# Designing a minibinder for cellulose biosynthesis protein BcsD

The target is cellulose biosynthesis protein BcsD from Salinicola lusitanus.

Target sequence: MKSIDEHDRLSLDYFTRRHCSRQWRTFLKVLASEMQSSAGKEESARFMRHVGRHLASEYPLDAPATLGDLEAQINARLDSMDWGWCTLNASDDHLAIEHVAYPVAVDTVEDPVAGEAWTRTISALLEGLYKHWLDGEGGDAPIAYRHGEPGRYLAFRYGGS

Starting binder: MRLSLLERIAVLQRHFAARGNREAVREYPLRPEGMTPEQRREFAEAYAEYADGDDPADYPLLR

The structures and outcomes described here come from a structural model, so they are plausible predictions that no experiment has checked.

## Helix 1 and loop position 28

What happens when the starting binder receives Q13Y in helix 1 and Y28I in a loop?

Result: The mutant ranks far worse, and the starting design remains the current lead. Y13 extends the glutamine's contact with target S91 to A90 and D92, while I28 loses the tyrosine's faint touch on target L67. These small changes do not explain so large a drop.

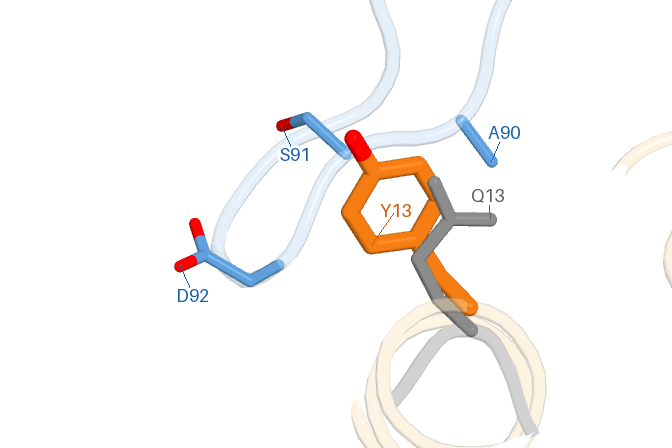
Q13Y beside target A90, S91 and D92, with the old side chain gray, the new one orange and target residues blue. The close-ups each come from a single predicted structure, whose polar contacts are dashed; the text follows the consensus of the predictions, so the two can differ.

How do L5I in helix 1 and Y59R in the binder's tail fare together?

Result: This pair ranks better and is carried forward. L5 lay against target E137, G138 and G139; I5 keeps to E137, and its backbone hydrogen bond moves there from G138. Binder S4 now bonds to the G138 backbone. Position 59 has no lasting target contact either way, but neither replacement can be credited alone.

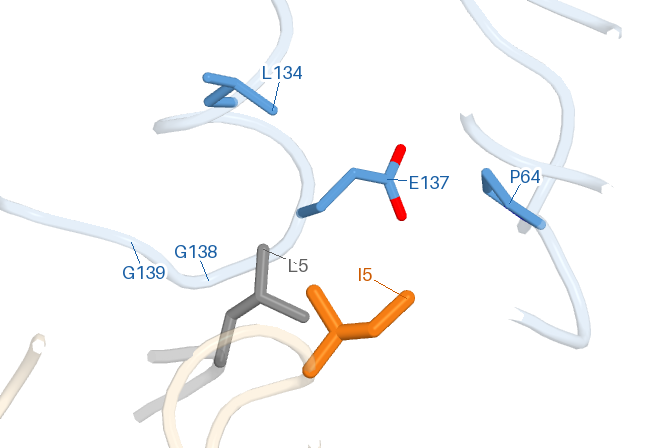
L5I with target P64, L134, E137, G138 and G139.

What does Y28I do by itself in the current lead?

Result: It ranks worse. Y28 only grazes target A65 and T66, whereas I28 makes a backbone hydrogen bond with target L67. However, binder S4 and I5 lose their bonds to target G138 and E137. The ring may help shape the binder's loop, with effects reaching helix 1.

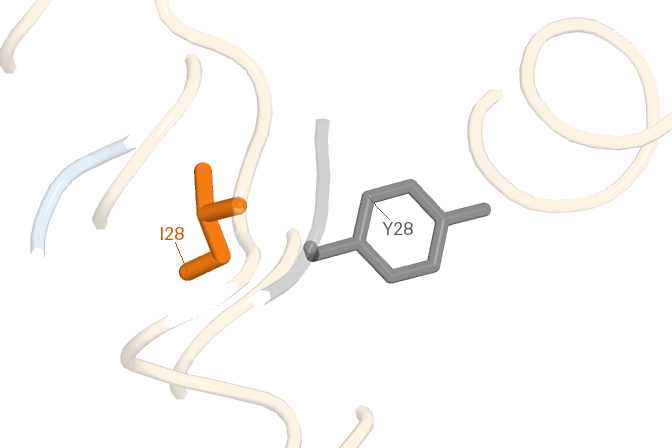
Y28I, with no target residue close enough to draw.

## Helix 2 and the loop that follows

What is the effect of R31F in the binder's loop?

Result: The mutant ranks worse. R31 rests against target A63, hydrogen-bonds to the P64 backbone and forms a salt bridge with E137. Phenylalanine can make neither polar interaction and merely brushes target P64 and A65.

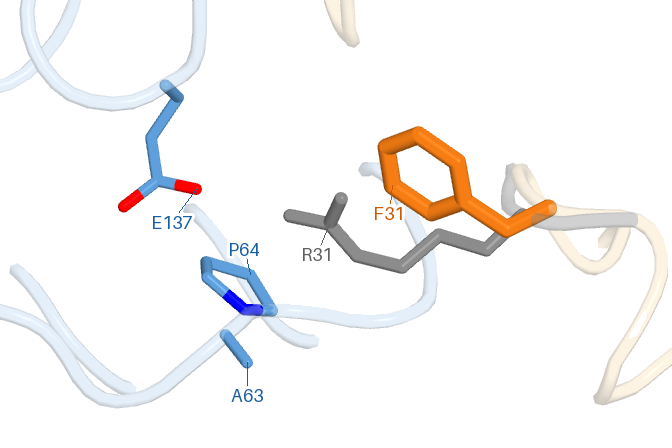
R31F near target A63, P64 and E137.

How does the binder respond to E27L, at the end of helix 2, with Y28L?

Result: It ranks far worse, and the model cannot place it reliably on the target. E27 only skimmed target T66 and G68, and Y28 was similarly peripheral. Their direct contacts explain little, so a disturbance of the binder's own shape is possible.

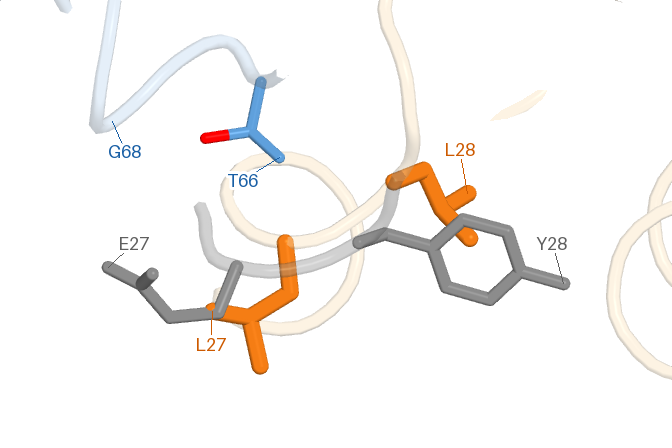
E27L and Y28L with target T66 and G68.

What about isoleucine in the loop, as R31I?

Result: This mutant ranks far worse, with no dependable docking position. Like phenylalanine, isoleucine cannot pair with target E137. Its branching near the backbone may also suit the loop poorly.

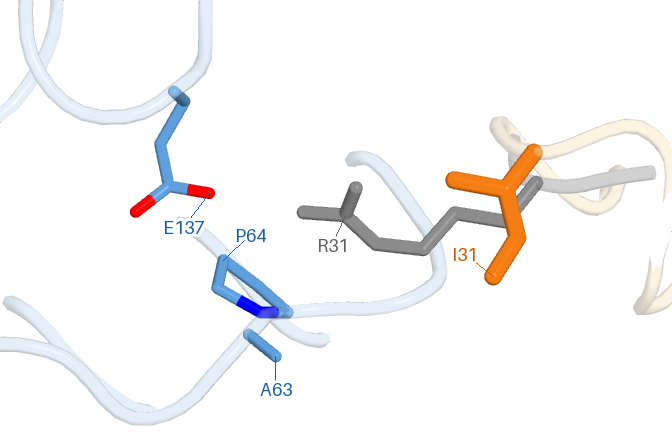
R31I near target A63, P64 and E137.

How do E27R and Y28M compare with the current lead?

Result: Together they rank worse. Both new residues remain at the fringe, R27 near target T66 and M28 near A65, T66 and L67. As with Y28I, binder S4 and I5 lose their hydrogen bonds to the target, though the cause here could be either replacement.

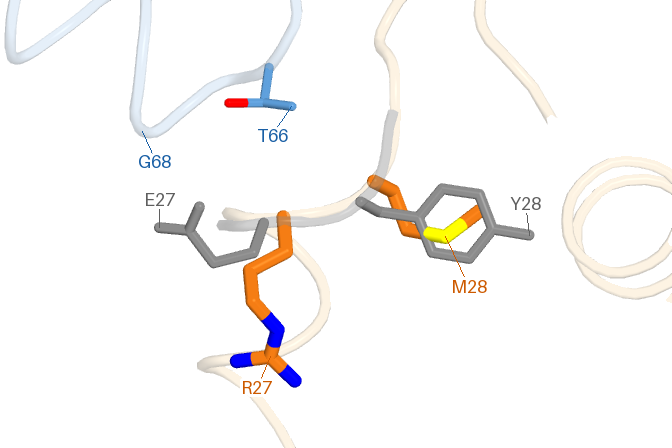
E27R and Y28M with target T66 and G68.

What follows from R26N in helix 2?

Result: The design ranks worse. N26 keeps backbone hydrogen bonds with target T66 and G68, but loses the salt bridge to E71 and the bonds to L67 and L88. Arginine's reach and positive charge both appear useful here.

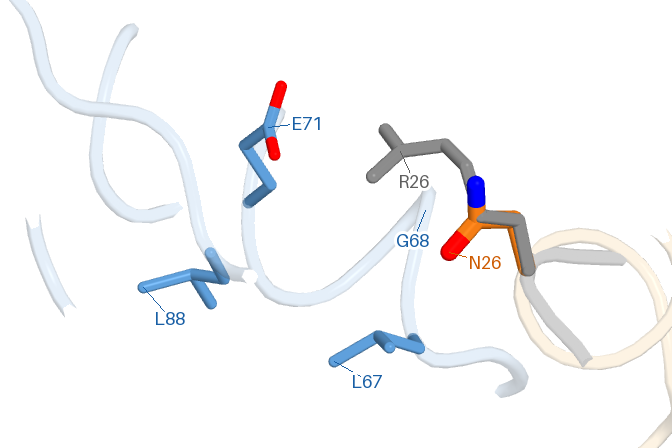
R26N with target L67, G68, E71 and L88.

## Helix 1 and the binder's tail

What does Q13Y do on its own?

Result: It ranks better and joins L5I and Y59R in the current lead. Q13 touched target A90 and S91, and the broader ring also covers D92. Binder L6, I9 and A10 gain contacts with target H94, A90 and D92 respectively, suggesting that helix 1 sits more snugly, although binder S4 loses its bond to target G138. The earlier pairing with Y28I, made in a different background, gave no sign of this benefit.

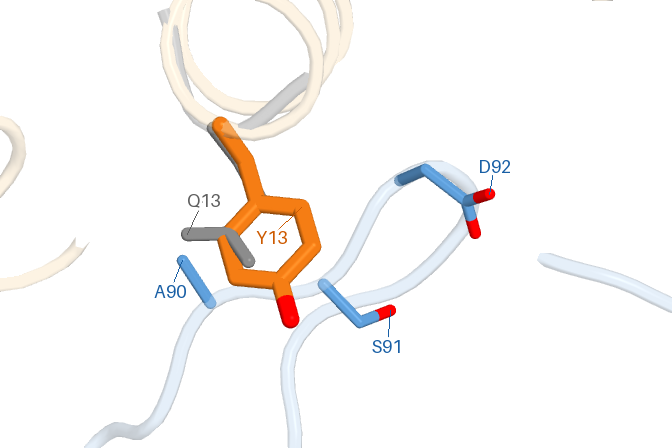
Q13Y with target A90, S91 and D92.

How do A10R and Y13R fare in helix 1?

Result: The mutant ranks far worse. R13 keeps contact with target A90 and S91 and gains a salt bridge with D92, while R10 only grazes target D92 and D93 where A10 fitted against D92. Close fit may matter more here than charge pairing, but the replacements are not tested separately.

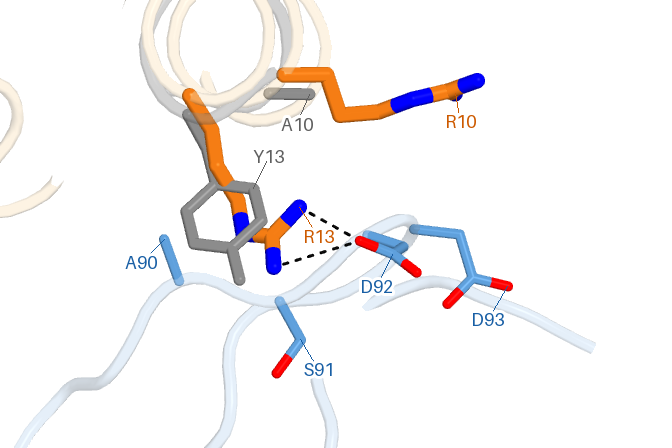
A10R and Y13R with target A90, S91, D92 and D93.

What happens with R59V in the tail?

Result: The ranking is about the same, and R59 stays. Neither residue makes a persistent target contact, so arginine's charge seems unimportant here.

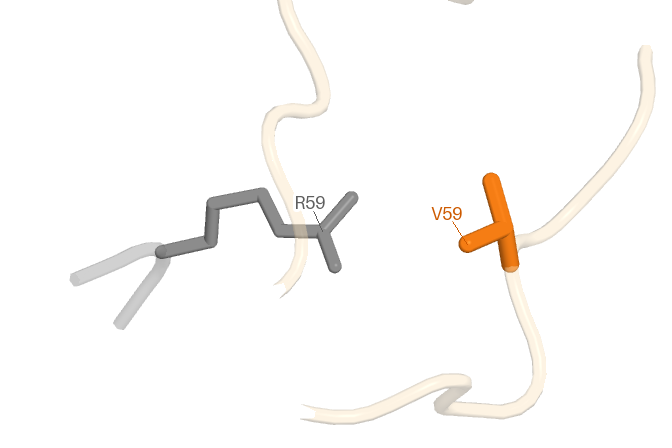
R59V, with the old binder overlaid on the new pose and no target residue close enough to draw.

## Around target E137

How does the polar loop replacement R31Q perform?

Result: It ranks worse. Q31 gives up the arginine's contacts with target A63, P64 and E137 and finds no stable substitute. With R31F and R31I, this suggests that the site favors a long, positively charged side chain.

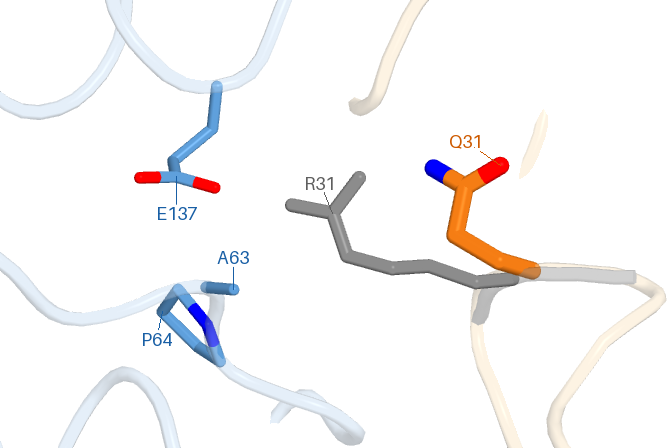
R31Q near target A63, P64 and E137.

What if I5R in helix 1 accompanies R31S in the loop?

Result: The mutant ranks about level with the current lead and is not kept. S31 loses steady contact, but R5 reaches target A63 and P64 and takes over the salt bridge with E137, probably compensating. The binder shifts: its L6 moves from target H94 to L134 and E137, while its I9 and A10 leave target A90 and D92.

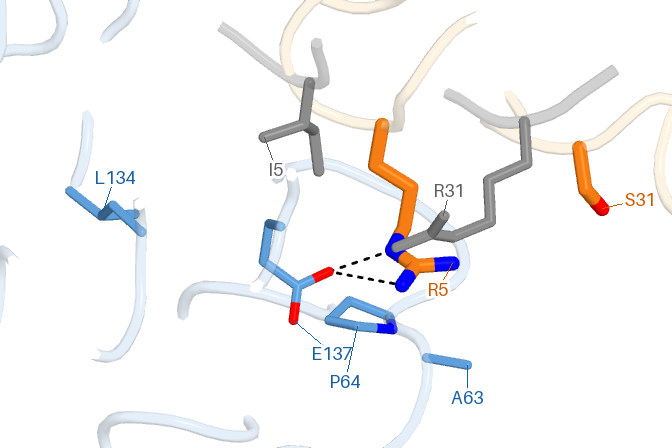
I5R and R31S with target A63, P64, L134 and E137.

What does L6F do in helix 1?

Result: The ranking is essentially unchanged, so L6 remains. Leucine lies against target H94 and Y158; phenylalanine keeps Y158 but trades H94 for L134, E137, G138 and G139. The wider contact brings no evident advantage.

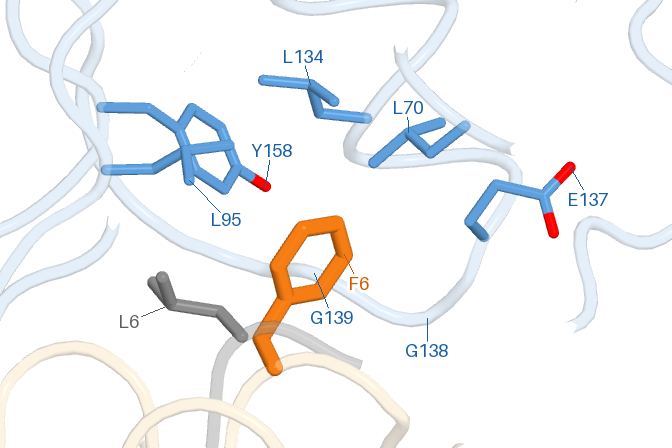
L6F among target L70, L95, L134, E137, G138, G139 and Y158.

How does L30R fare in the binder's loop?

Result: It ranks worse. R30 retains the leucine's contacts with target A65 and T66, and adds a salt bridge with E137 and hydrogen bonds to the P64 and E137 backbones. Meanwhile binder A10 leaves target D92. The new bonds do not explain the decline; R30 may compete with binder R31 for the same partners.

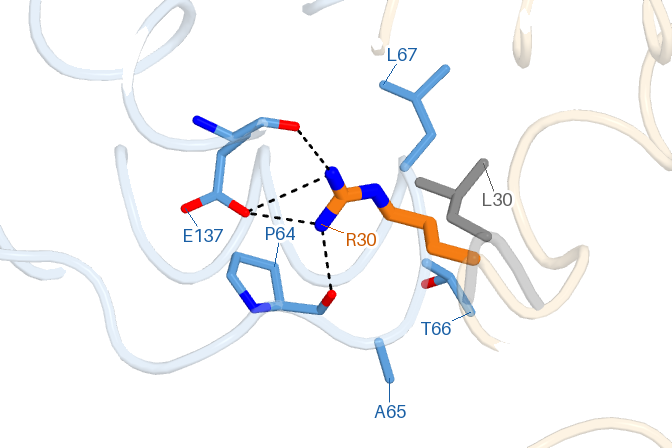
L30R with target P64, A65, T66, L67 and E137.

What comes of combining I5L, which restores the starting residue, with Y28F?

Result: The mutant ranks better and becomes the current lead. L5 again spans target E137, G138 and G139 and bonds to the G138 backbone. F28 keeps the ring and its light touch on target A65 and T66, and binder R14 gains contact with target D92. Neither replacement is isolated, and since L5I also belonged to an improving pair, the preference at position 5 may depend on context.

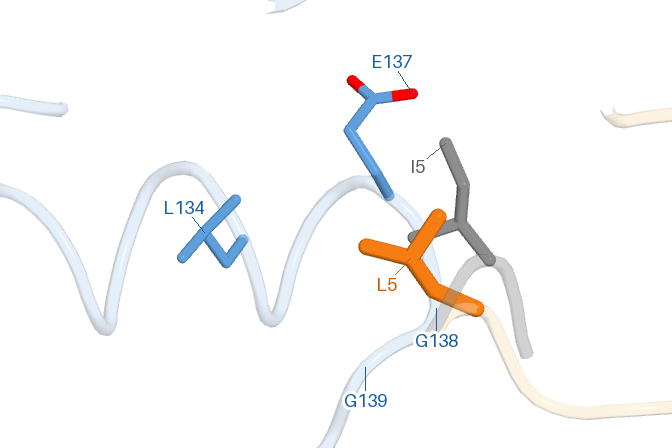
I5L with target L134, E137, G138 and G139.

## Helix 2 beside target T66 and L67

What is the outcome of V25I in helix 2 with F28L?

Result: The design ranks far worse, and its placement on the target is uncertain. V25 only brushed target L67 and A90, so lost contacts offer little explanation. Both mutants containing L28 lose a reliable pose, which casts suspicion on leucine, though each carries another replacement.

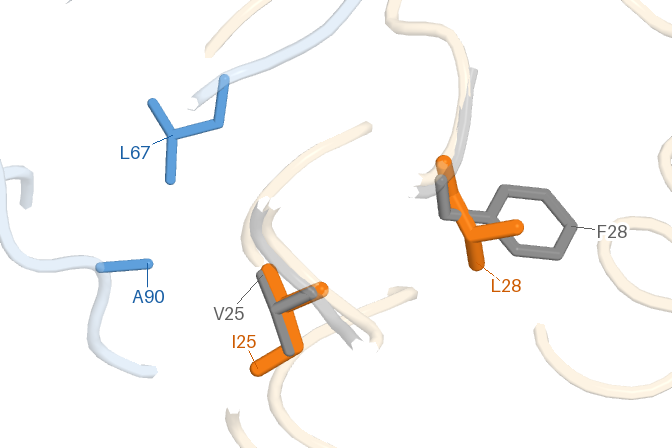
V25I and F28L with target L67 and A90.

How do E27R and F28W work together?

Result: They rank worse. R27, like E27, skims target T66, and W28 adds only a faint touch on target L67. Binder R14 leaves target D92, and binder R31 loses a hydrogen bond to the target E137 backbone. Either the larger ring or the charge reversal could be responsible.

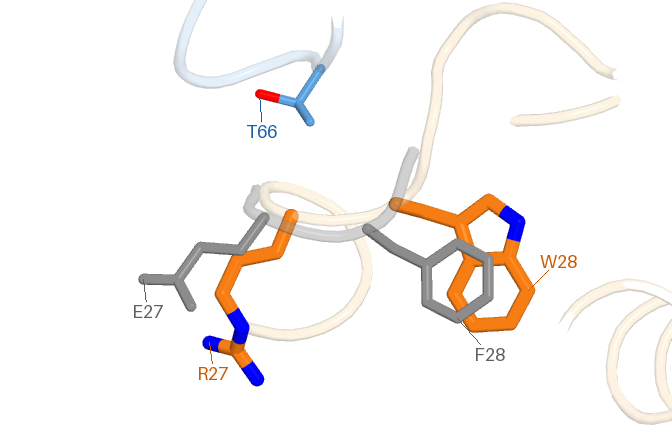
E27R and F28W beside target T66.

## What BcsD wants from a binder

The best design overall is the lead produced by I5L with Y28F. It differs from the start by Q13Y, Y28F and Y59R, ranks far better, and has a confidently predicted interface.

Final binder: MRLSLLERIAVLYRHFAARGNREAVREFPLRPEGMTPEQRREFAEAYAEYADGDDPADRPLLR

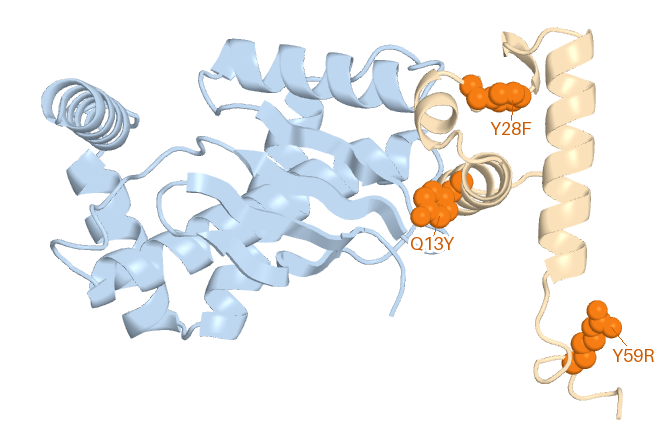
The final complex, with the target pale blue, the binder pale orange and side chains that differ from the start as orange spheres.

In binder helix 1, the predictions favor hydrophobic residues at positions 5 and 6, with L5 along target E137 to G139 and L6 against target H94 and Y158; phenylalanine is tolerated at 6. They favor tyrosine at 13, covering target A90 to D92, supported by binder I9, a small A10 and R14.

In helix 2 and the following loop, they favor R26 for target E71 and R31 for target E137, although arginine at 5 appears able to stand in for R31. Binder R26 and L30 also make backbone hydrogen bonds along target A65 to G68. Position 28 does best with phenylalanine or tyrosine despite its slight contact, while position 59 appears permissive.

The predictions argue against removing either salt bridge without a substitute, placing aliphatic residues at 28, or adding arginine at 30 or at 10 and 13 together. On this target, a new salt bridge or a wider contact does not by itself make a design rank better.